An arginine projecting from a helix is the landmark of this site on an ACT domain-containing protein from Pseudomonadota. Beside it sits an isoleucine, followed by a loop bearing two glutamates, so a binder meets positive charge, hydrophobic surface and negative charge within a short stretch. The binder here is a 114-residue nanobody. All the structures and binding effects below are computed predictions, and experiments might show something different.

Target sequence: MTIGETDLATLLRTLDPVLDGNEWVFVRVGDSEVPKYMPYALASFREPEGMTLVMPRIKATEIEHSSAPMARITLRVHSSLEAVGLTAAVSRVLANDGISANMIAAYYHDHVFVPQALADRAMNCLRGLSRAGNSFDPRAC

Starting nanobody: DVQLQESGGGLVQAGGSLRLSCAASGSIASALAVGWWRQAPGKEREFVARILKSGEISLADSVKGRFTISIDSAENTLALQMNRLKPEDTAVYYCFAELTARYWGQGTQVTVSS

Numbering runs sequentially along each chain and follows no antibody scheme. In the starting model, the nanobody's CDR3 holds the target's helical arginine, R57, through a salt bridge from E98 and a backbone hydrogen bond from L99. L32 in CDR1 lies against target R57 and I58, and L52 in CDR2 also rests on I58.

The target's loop meets a different group of residues. Binder A33 touches target T61, binder R50 bonds to target T61 and E62, and binder S58 also bonds to E62. From the framework, W37 covers target E62, I63 and E64, while F47 leans on E62. R102 in CDR3 hydrogen-bonds to the loop's main chain. Every substitution below is in the nanobody, and each variant is made from, and compared with, the best design so far.

The first variant, E98Q+R102N, replaces two charged CDR3 residues with neutral amides. E98 forms the salt bridge with target R57, and R102 bonds to the backbone of target A60, I63 and E64. The predicted loss is large. No reliable binding pose emerges, so there are no new contacts to inspect. Glutamine cannot form an ion pair and asparagine has much less reach than arginine, so either change could be responsible.

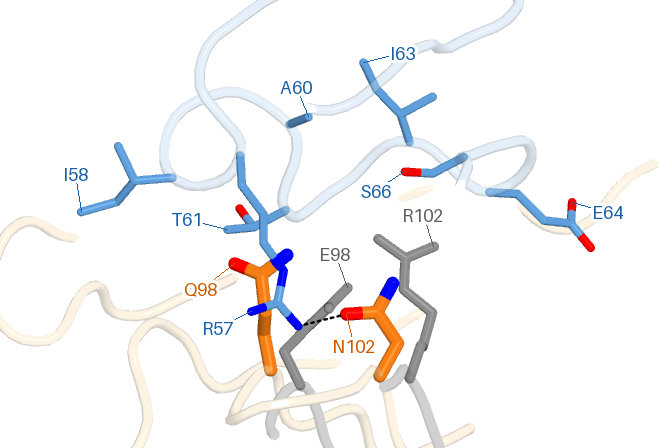
E98Q+R102N near target R57, A60, I63 and E64, with old side chains in gray, new ones in orange and target residues in blue. The close-ups each come from a single predicted structure, whose polar contacts are dashed; the discussion ignores those that don't recur across predictions.

In CDR2, L52P+S58T changes the leucine resting on target I58 and the serine bonded to target E62. This variant underperforms badly in silico, and its placement on the target is uncertain. Proline restricts the backbone and may distort CDR2, while threonine keeps a hydroxyl but adds a methyl group that could turn it away from its partner.

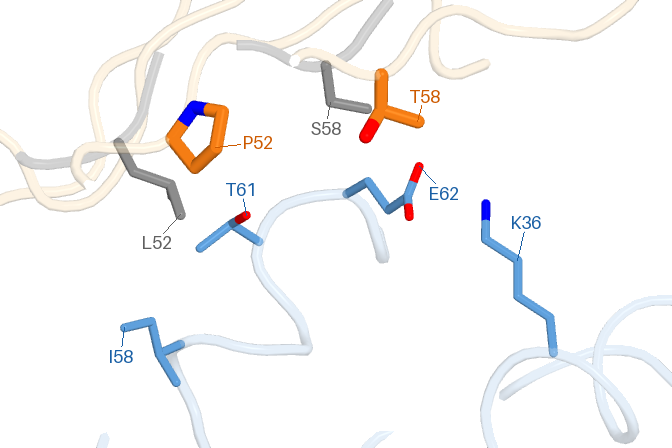
L52P+S58T with target I58, T61 and E62.

R50S+E98Y alters the CDR2 arginine, which hydrogen-bonds to target T61 and pairs with target E62, along with the glutamate paired with target R57. It is predicted to diminish binding sharply, and the complex has no dependable arrangement. Serine is probably too short to stand in for arginine, and tyrosine puts a bulky neutral ring where there was a complementary charge.

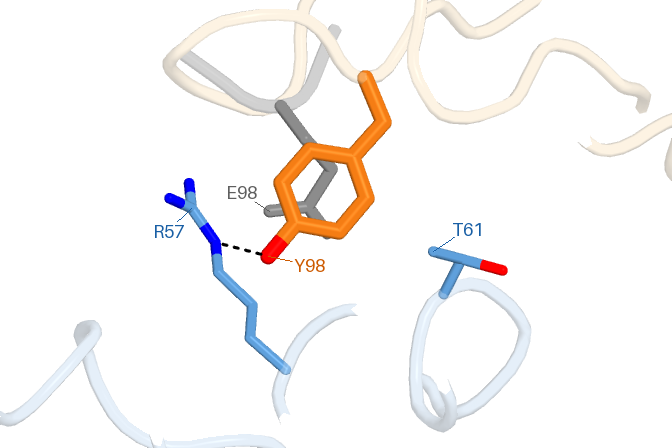
E98Y beside target R57 and T61.

Next comes R50F+S58L, at the CDR2 residues that make polar contacts with the target's loop, R50 with T61 and E62, and S58 with E62. The result is a large predicted loss, without a trustworthy pose. Neither new side chain can hydrogen-bond, so the pair may leave the target's hydroxyl and carboxylate facing a greasy surface with no partners.

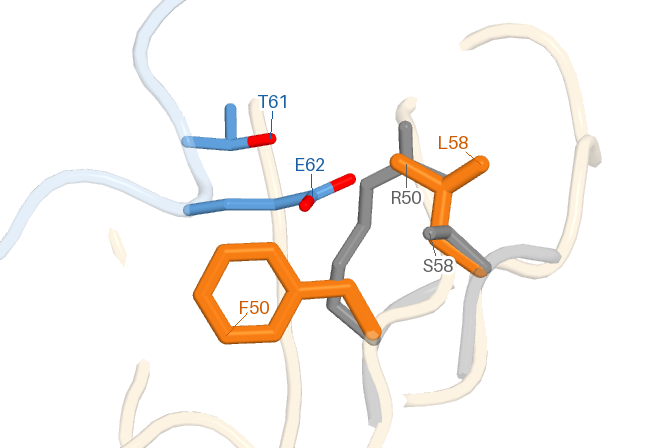
R50F+S58L, laid onto the earlier design's pose, with target T61 and E62.

L52F+R102T enlarges the CDR2 residue on target I58 and shortens the CDR3 residue that bonds to the target loop's backbone. In silico it underperforms by a wide margin, and the nanobody cannot be placed with confidence. Threonine is unlikely to span the distance that arginine does, though crowding by the phenylalanine could also contribute.

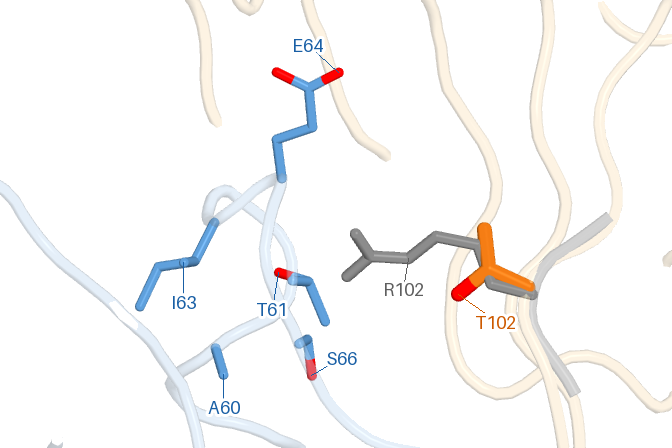
R102T, superimposed on the earlier design's pose, near target A60, I63 and E64.

With L99I+R102N, both substitutions fall in CDR3, where L99 makes a backbone hydrogen bond to target R57 and R102 engages target A60, I63 and E64. Predicted binding is greatly diminished, and no clear pose is found. A backbone bond should in principle survive a swap between leucine and isoleucine, which makes the missing arginine the likelier cause, although this pair does not isolate it.

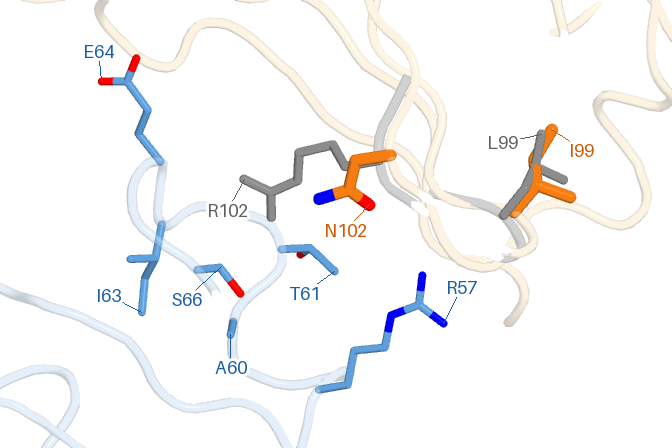
L99I+R102N, laid onto the earlier design's pose, with target R57, A60, I63 and E64.

L32I+E98G changes two neighbours of the target helix, the CDR1 leucine lying against R57 and I58 and the CDR3 glutamate paired with R57. It brings a heavy predicted loss and leaves the binding geometry unresolved. Glycine removes the carboxylate and loosens the backbone, which seems more disruptive than moving a branch point in the side chain at position 32.

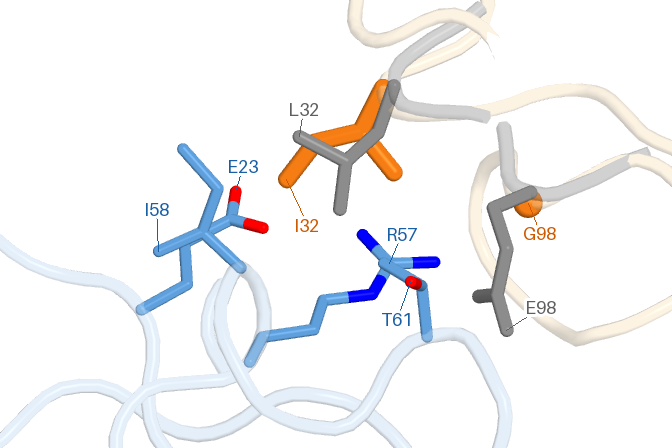
L32I+E98G around target R57, I58 and T61.

The same positions take different residues in L32W+E98D, with a large indole for the leucine on target R57 and I58 and a shorter acid for the glutamate bridging to R57. This variant strongly underperforms in silico. There is no pose firm enough to interpret. Since the negative charge is retained, the bulk of tryptophan is a plausible cause, alone or in combination with the shorter acid.

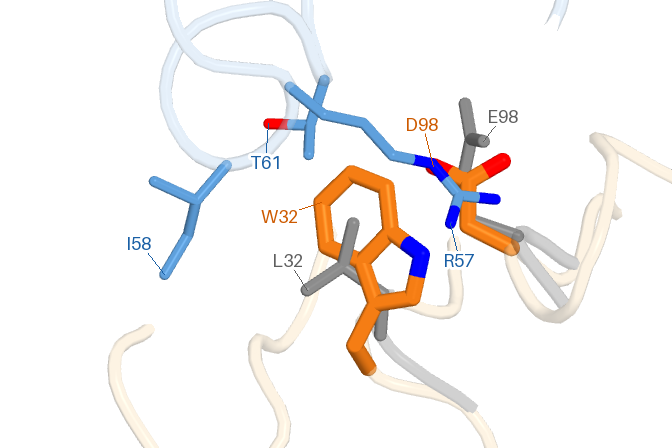
L32W+E98D next to target R57, I58 and T61.

E98L+T100M puts hydrophobic residues in place of the glutamate paired with target R57 and a CDR3 threonine that only grazes target R57 and P69. It is predicted to diminish binding, though less severely than the preceding variants. L98 lies against target R57 and T61, and M100 makes a backbone hydrogen bond to R57, but the salt bridge is gone and binder R102 loses its bond to target A60. The new contacts apparently do not repay the polar ones given up.

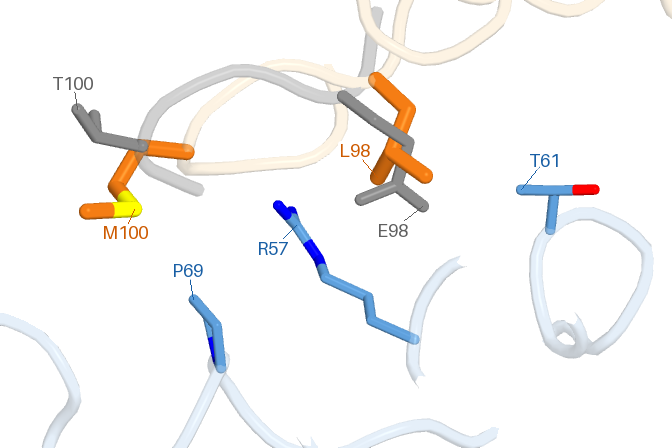
E98L+T100M with target R57, T61 and P69.

Further along CDR3, A101Y+R102Y replaces an alanine that brushes target R57 and the arginine bonded to the target loop's main chain. A large predicted loss follows, with no convincing docked arrangement. Tyrosine's hydroxyl is probably a poor substitute for the spread of donors on a guanidinium group, and adjacent rings may be hard to accommodate. The starting nanobody remains the best design so far.

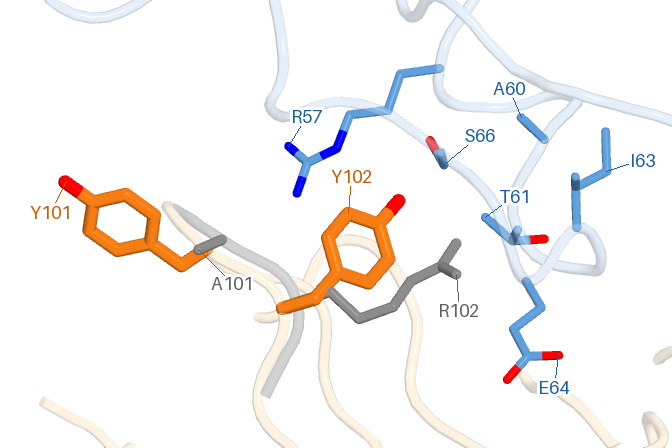
A101Y+R102Y, overlaid on the earlier design's pose, with target R57, A60, I63 and E64.

L32F+L99V exchanges the leucine lying against target R57 and I58 and the leucine whose backbone bonds to R57. The variant outperforms the starting design in silico. F32 and V99 keep those same contacts, and binder T100 now settles against target P69. Meanwhile, binder A33 leaves target T61, and binder R50 loses its salt bridge with target E62.

A phenyl ring may cover the helix surface better than leucine without the bulk of tryptophan, but the contacts alone do not explain the gain, and valine may share in it. Both substitutions are carried forward.

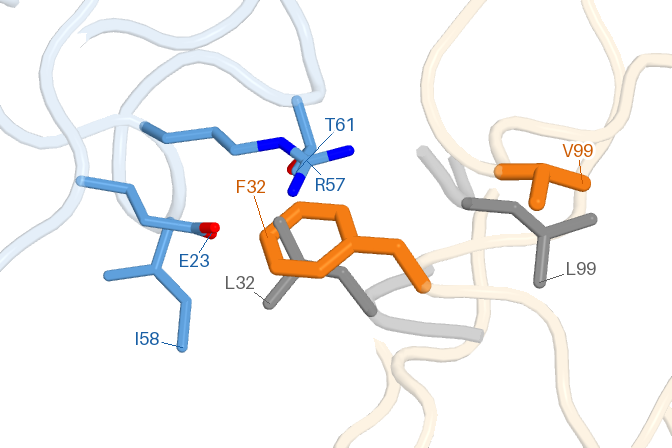
L32F+L99V near target R57, I58 and T61.

On this background, E98D+A101G shortens the acid paired with target R57 and removes the methyl group of an alanine that now has no consistent target contact. It is predicted to boost binding and becomes the best design so far. D98 keeps the salt bridge, G101 lightly touches target P69, and binder T100 gives up its packing there.

Glycine may let CDR3 adjust around the shorter acid, though the two effects cannot be separated. Aspartate is evidently acceptable at position 98 in this setting, which points toward tryptophan as the trouble in L32W+E98D.

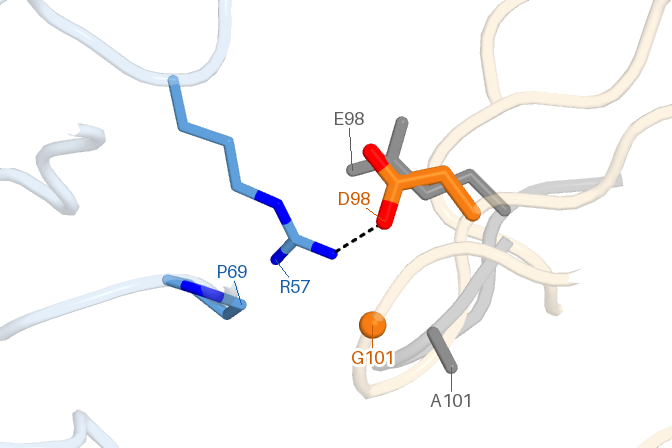
E98D+A101G with target R57 and P69.

V99Y+T100N changes the valine with the backbone bond to target R57 and the threonine that now skims target A68 and P69. Predicted binding is essentially unchanged, and neither substitution is kept. Y99 makes the same backbone bond, while N100 has only glancing contact with target R57, A68 and P69. Position 99 seems to work through its main chain, which would explain why it accepts such different side chains.

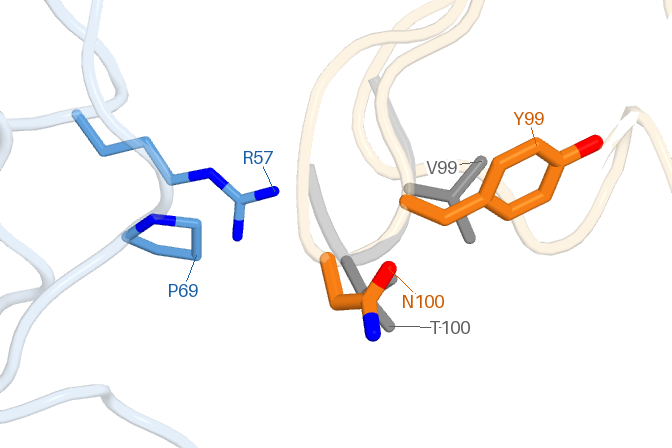
V99Y+T100N beside target R57 and P69.

In F32V+R50T, smaller branched residues replace the ring on target R57 and I58 and the arginine that still hydrogen-bonds to target T61. The variant underperforms the best design so far by a long way in silico. V32 reaches R57 but no longer I58, and T50 scarcely meets T61. Binder A33 regains its contact with T61, and framework E44 comes close to the like charge of target E64. The shorter side chains probably weaken the hold on helix and loop together.

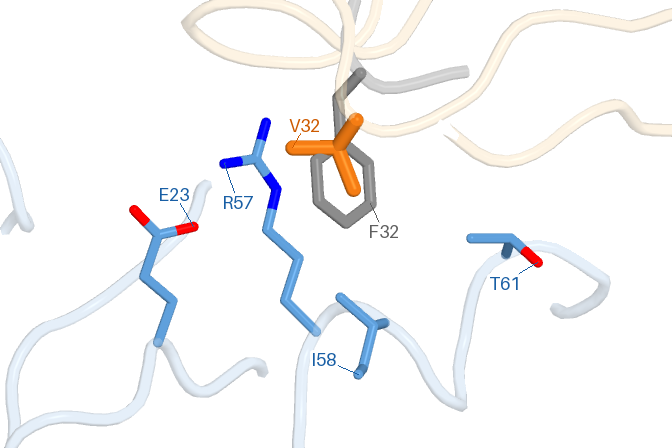
F32V with target R57, I58 and T61.

F32E+A33H stays within CDR1, changing the phenylalanine on target R57 and I58 and its neighbour, which has no regular contact in the best design so far. Here the predicted loss is large. H33 lies against target T61, but E32 hardly reaches R57 and loses I58 altogether. An acid near an arginine might look attractive, yet this position appears to need hydrophobic coverage of the helix. The histidine may carry a cost of its own.

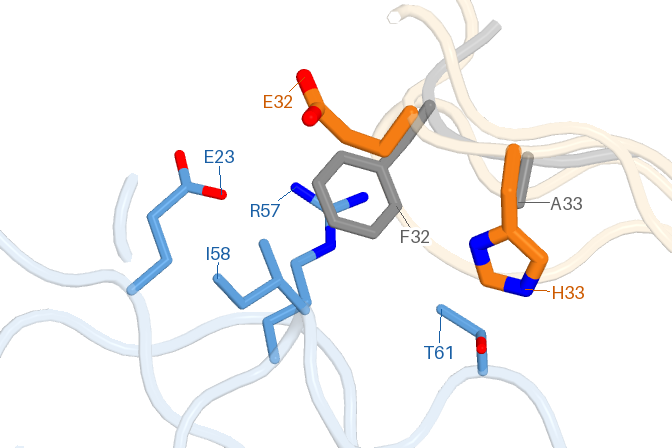
F32E+A33H near target E23, R57, I58 and T61.

F96L+T100D alters a phenylalanine at the base of CDR3 with no persistent target contact and the threonine at the edge of target A68 and P69. It yields a predicted gain, and both substitutions join the best design so far. L96 also lacks a steady contact, and D100 touches the same target residues just as lightly. Elsewhere, binder L52 loses a contact it had with target T61, and binder E44 approaches target E64.

These contacts do not explain the improvement. A change in how CDR3 sits, or a longer-range attraction between D100 and target R57, is possible but speculative.

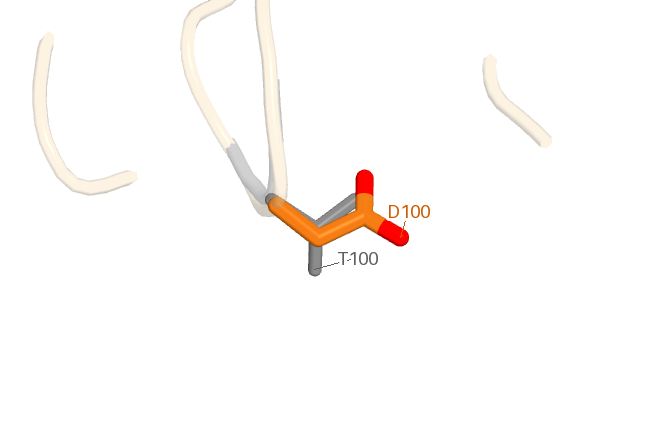
T100D, with no target residue close enough to be drawn.

V99F+R102E puts a ring at the position whose backbone bonds to target R57 and reverses the charge of the residue bonded to target A60, I63 and E64. It is predicted to diminish binding drastically, and no credible pose remains. Because tyrosine is tolerated at position 99, suspicion falls on the glutamate, which cannot donate hydrogen bonds to backbone carbonyls and would face an already acidic loop.

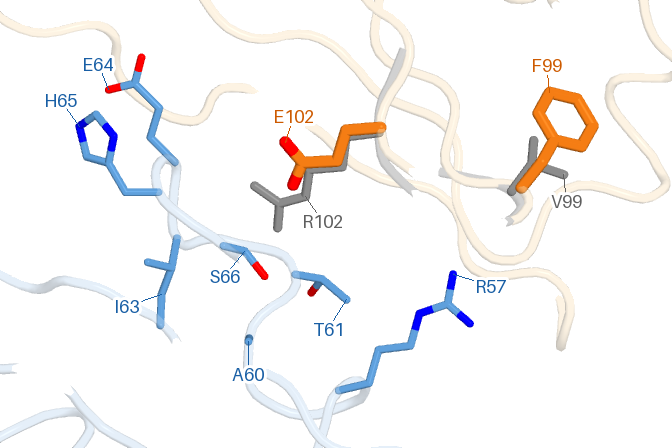
V99F+R102E, laid onto the earlier design's pose, with target R57, A60, I63 and E64.

F32R+L52F changes both hydrophobic residues that meet target I58, of which F32 also covers target R57. The variant underperforms severely in silico, with its position on the target undetermined. An arginine at position 32 could be repelled by R57. Phenylalanine may also be too large at position 52, but in both of its appearances it has a partner that could account for the loss.

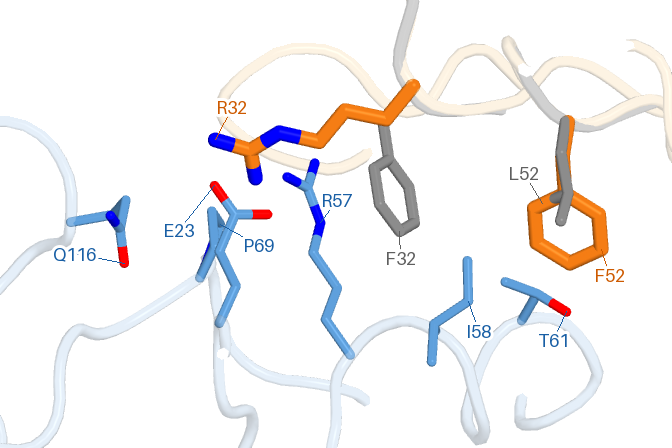
F32R+L52F, superimposed on the earlier design's pose, near target E23, R57, I58 and T61.

The best design overall is therefore L32F+F96L+E98D+L99V+T100D+A101G. It far outperforms the starting nanobody in silico, and its interface is modelled with confidence.

Final nanobody: DVQLQESGGGLVQAGGSLRLSCAASGSIASAFAVGWWRQAPGKEREFVARILKSGEISLADSVKGRFTISIDSAENTLALQMNRLKPEDTAVYYCLADVDGRYWGQGTQVTVSS

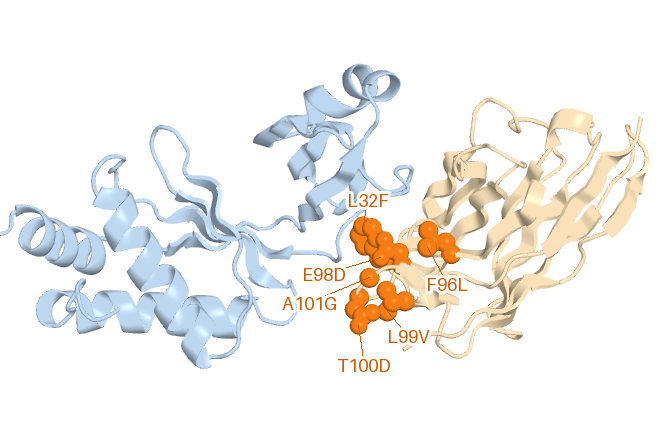
The whole final complex, with the target in pale blue, the binder in pale orange and the side chains that differ from the start as orange spheres.

At the target's helix, the predictions favor a binder that combines a complementary charge with hydrophobic cover. That means an acid at position 98 to pair with target R57, aspartate in the final design, together with phenylalanine at 32 across target R57 and I58 and leucine at 52 against I58. Position 99 supplies a backbone hydrogen bond to R57 and allows some freedom in its side chain. Binder positions 96, 100 and 101 touch the target little or not at all, yet they offer room for tuning, and the favored combination is leucine, aspartate and glycine, respectively.

At the target's acidic loop, the predictions favor hydrogen-bond donors and positive charge. Binder R102 holds the backbone of target A60, I63 and E64, binder R50 bonds to target T61, and binder S58 bonds to target E62. The framework supports them, with W37 and F47 lying against the loop and R45 forming a salt bridge to target E64 in the final model, despite the nearby binder E44.

The changes to avoid are replacing the arginine at 50 or 102, removing the acid at 98, and making position 32 small, charged or as bulky as tryptophan. Proline or phenylalanine at 52 and threonine or leucine at 58 also appear only in variants with large predicted losses. Since the substitutions all come in pairs, these preferences are inferred from the pattern across variants, which favors an acid and well-fitted hydrophobic side chains on the helix, with long, positively charged donors on the loop.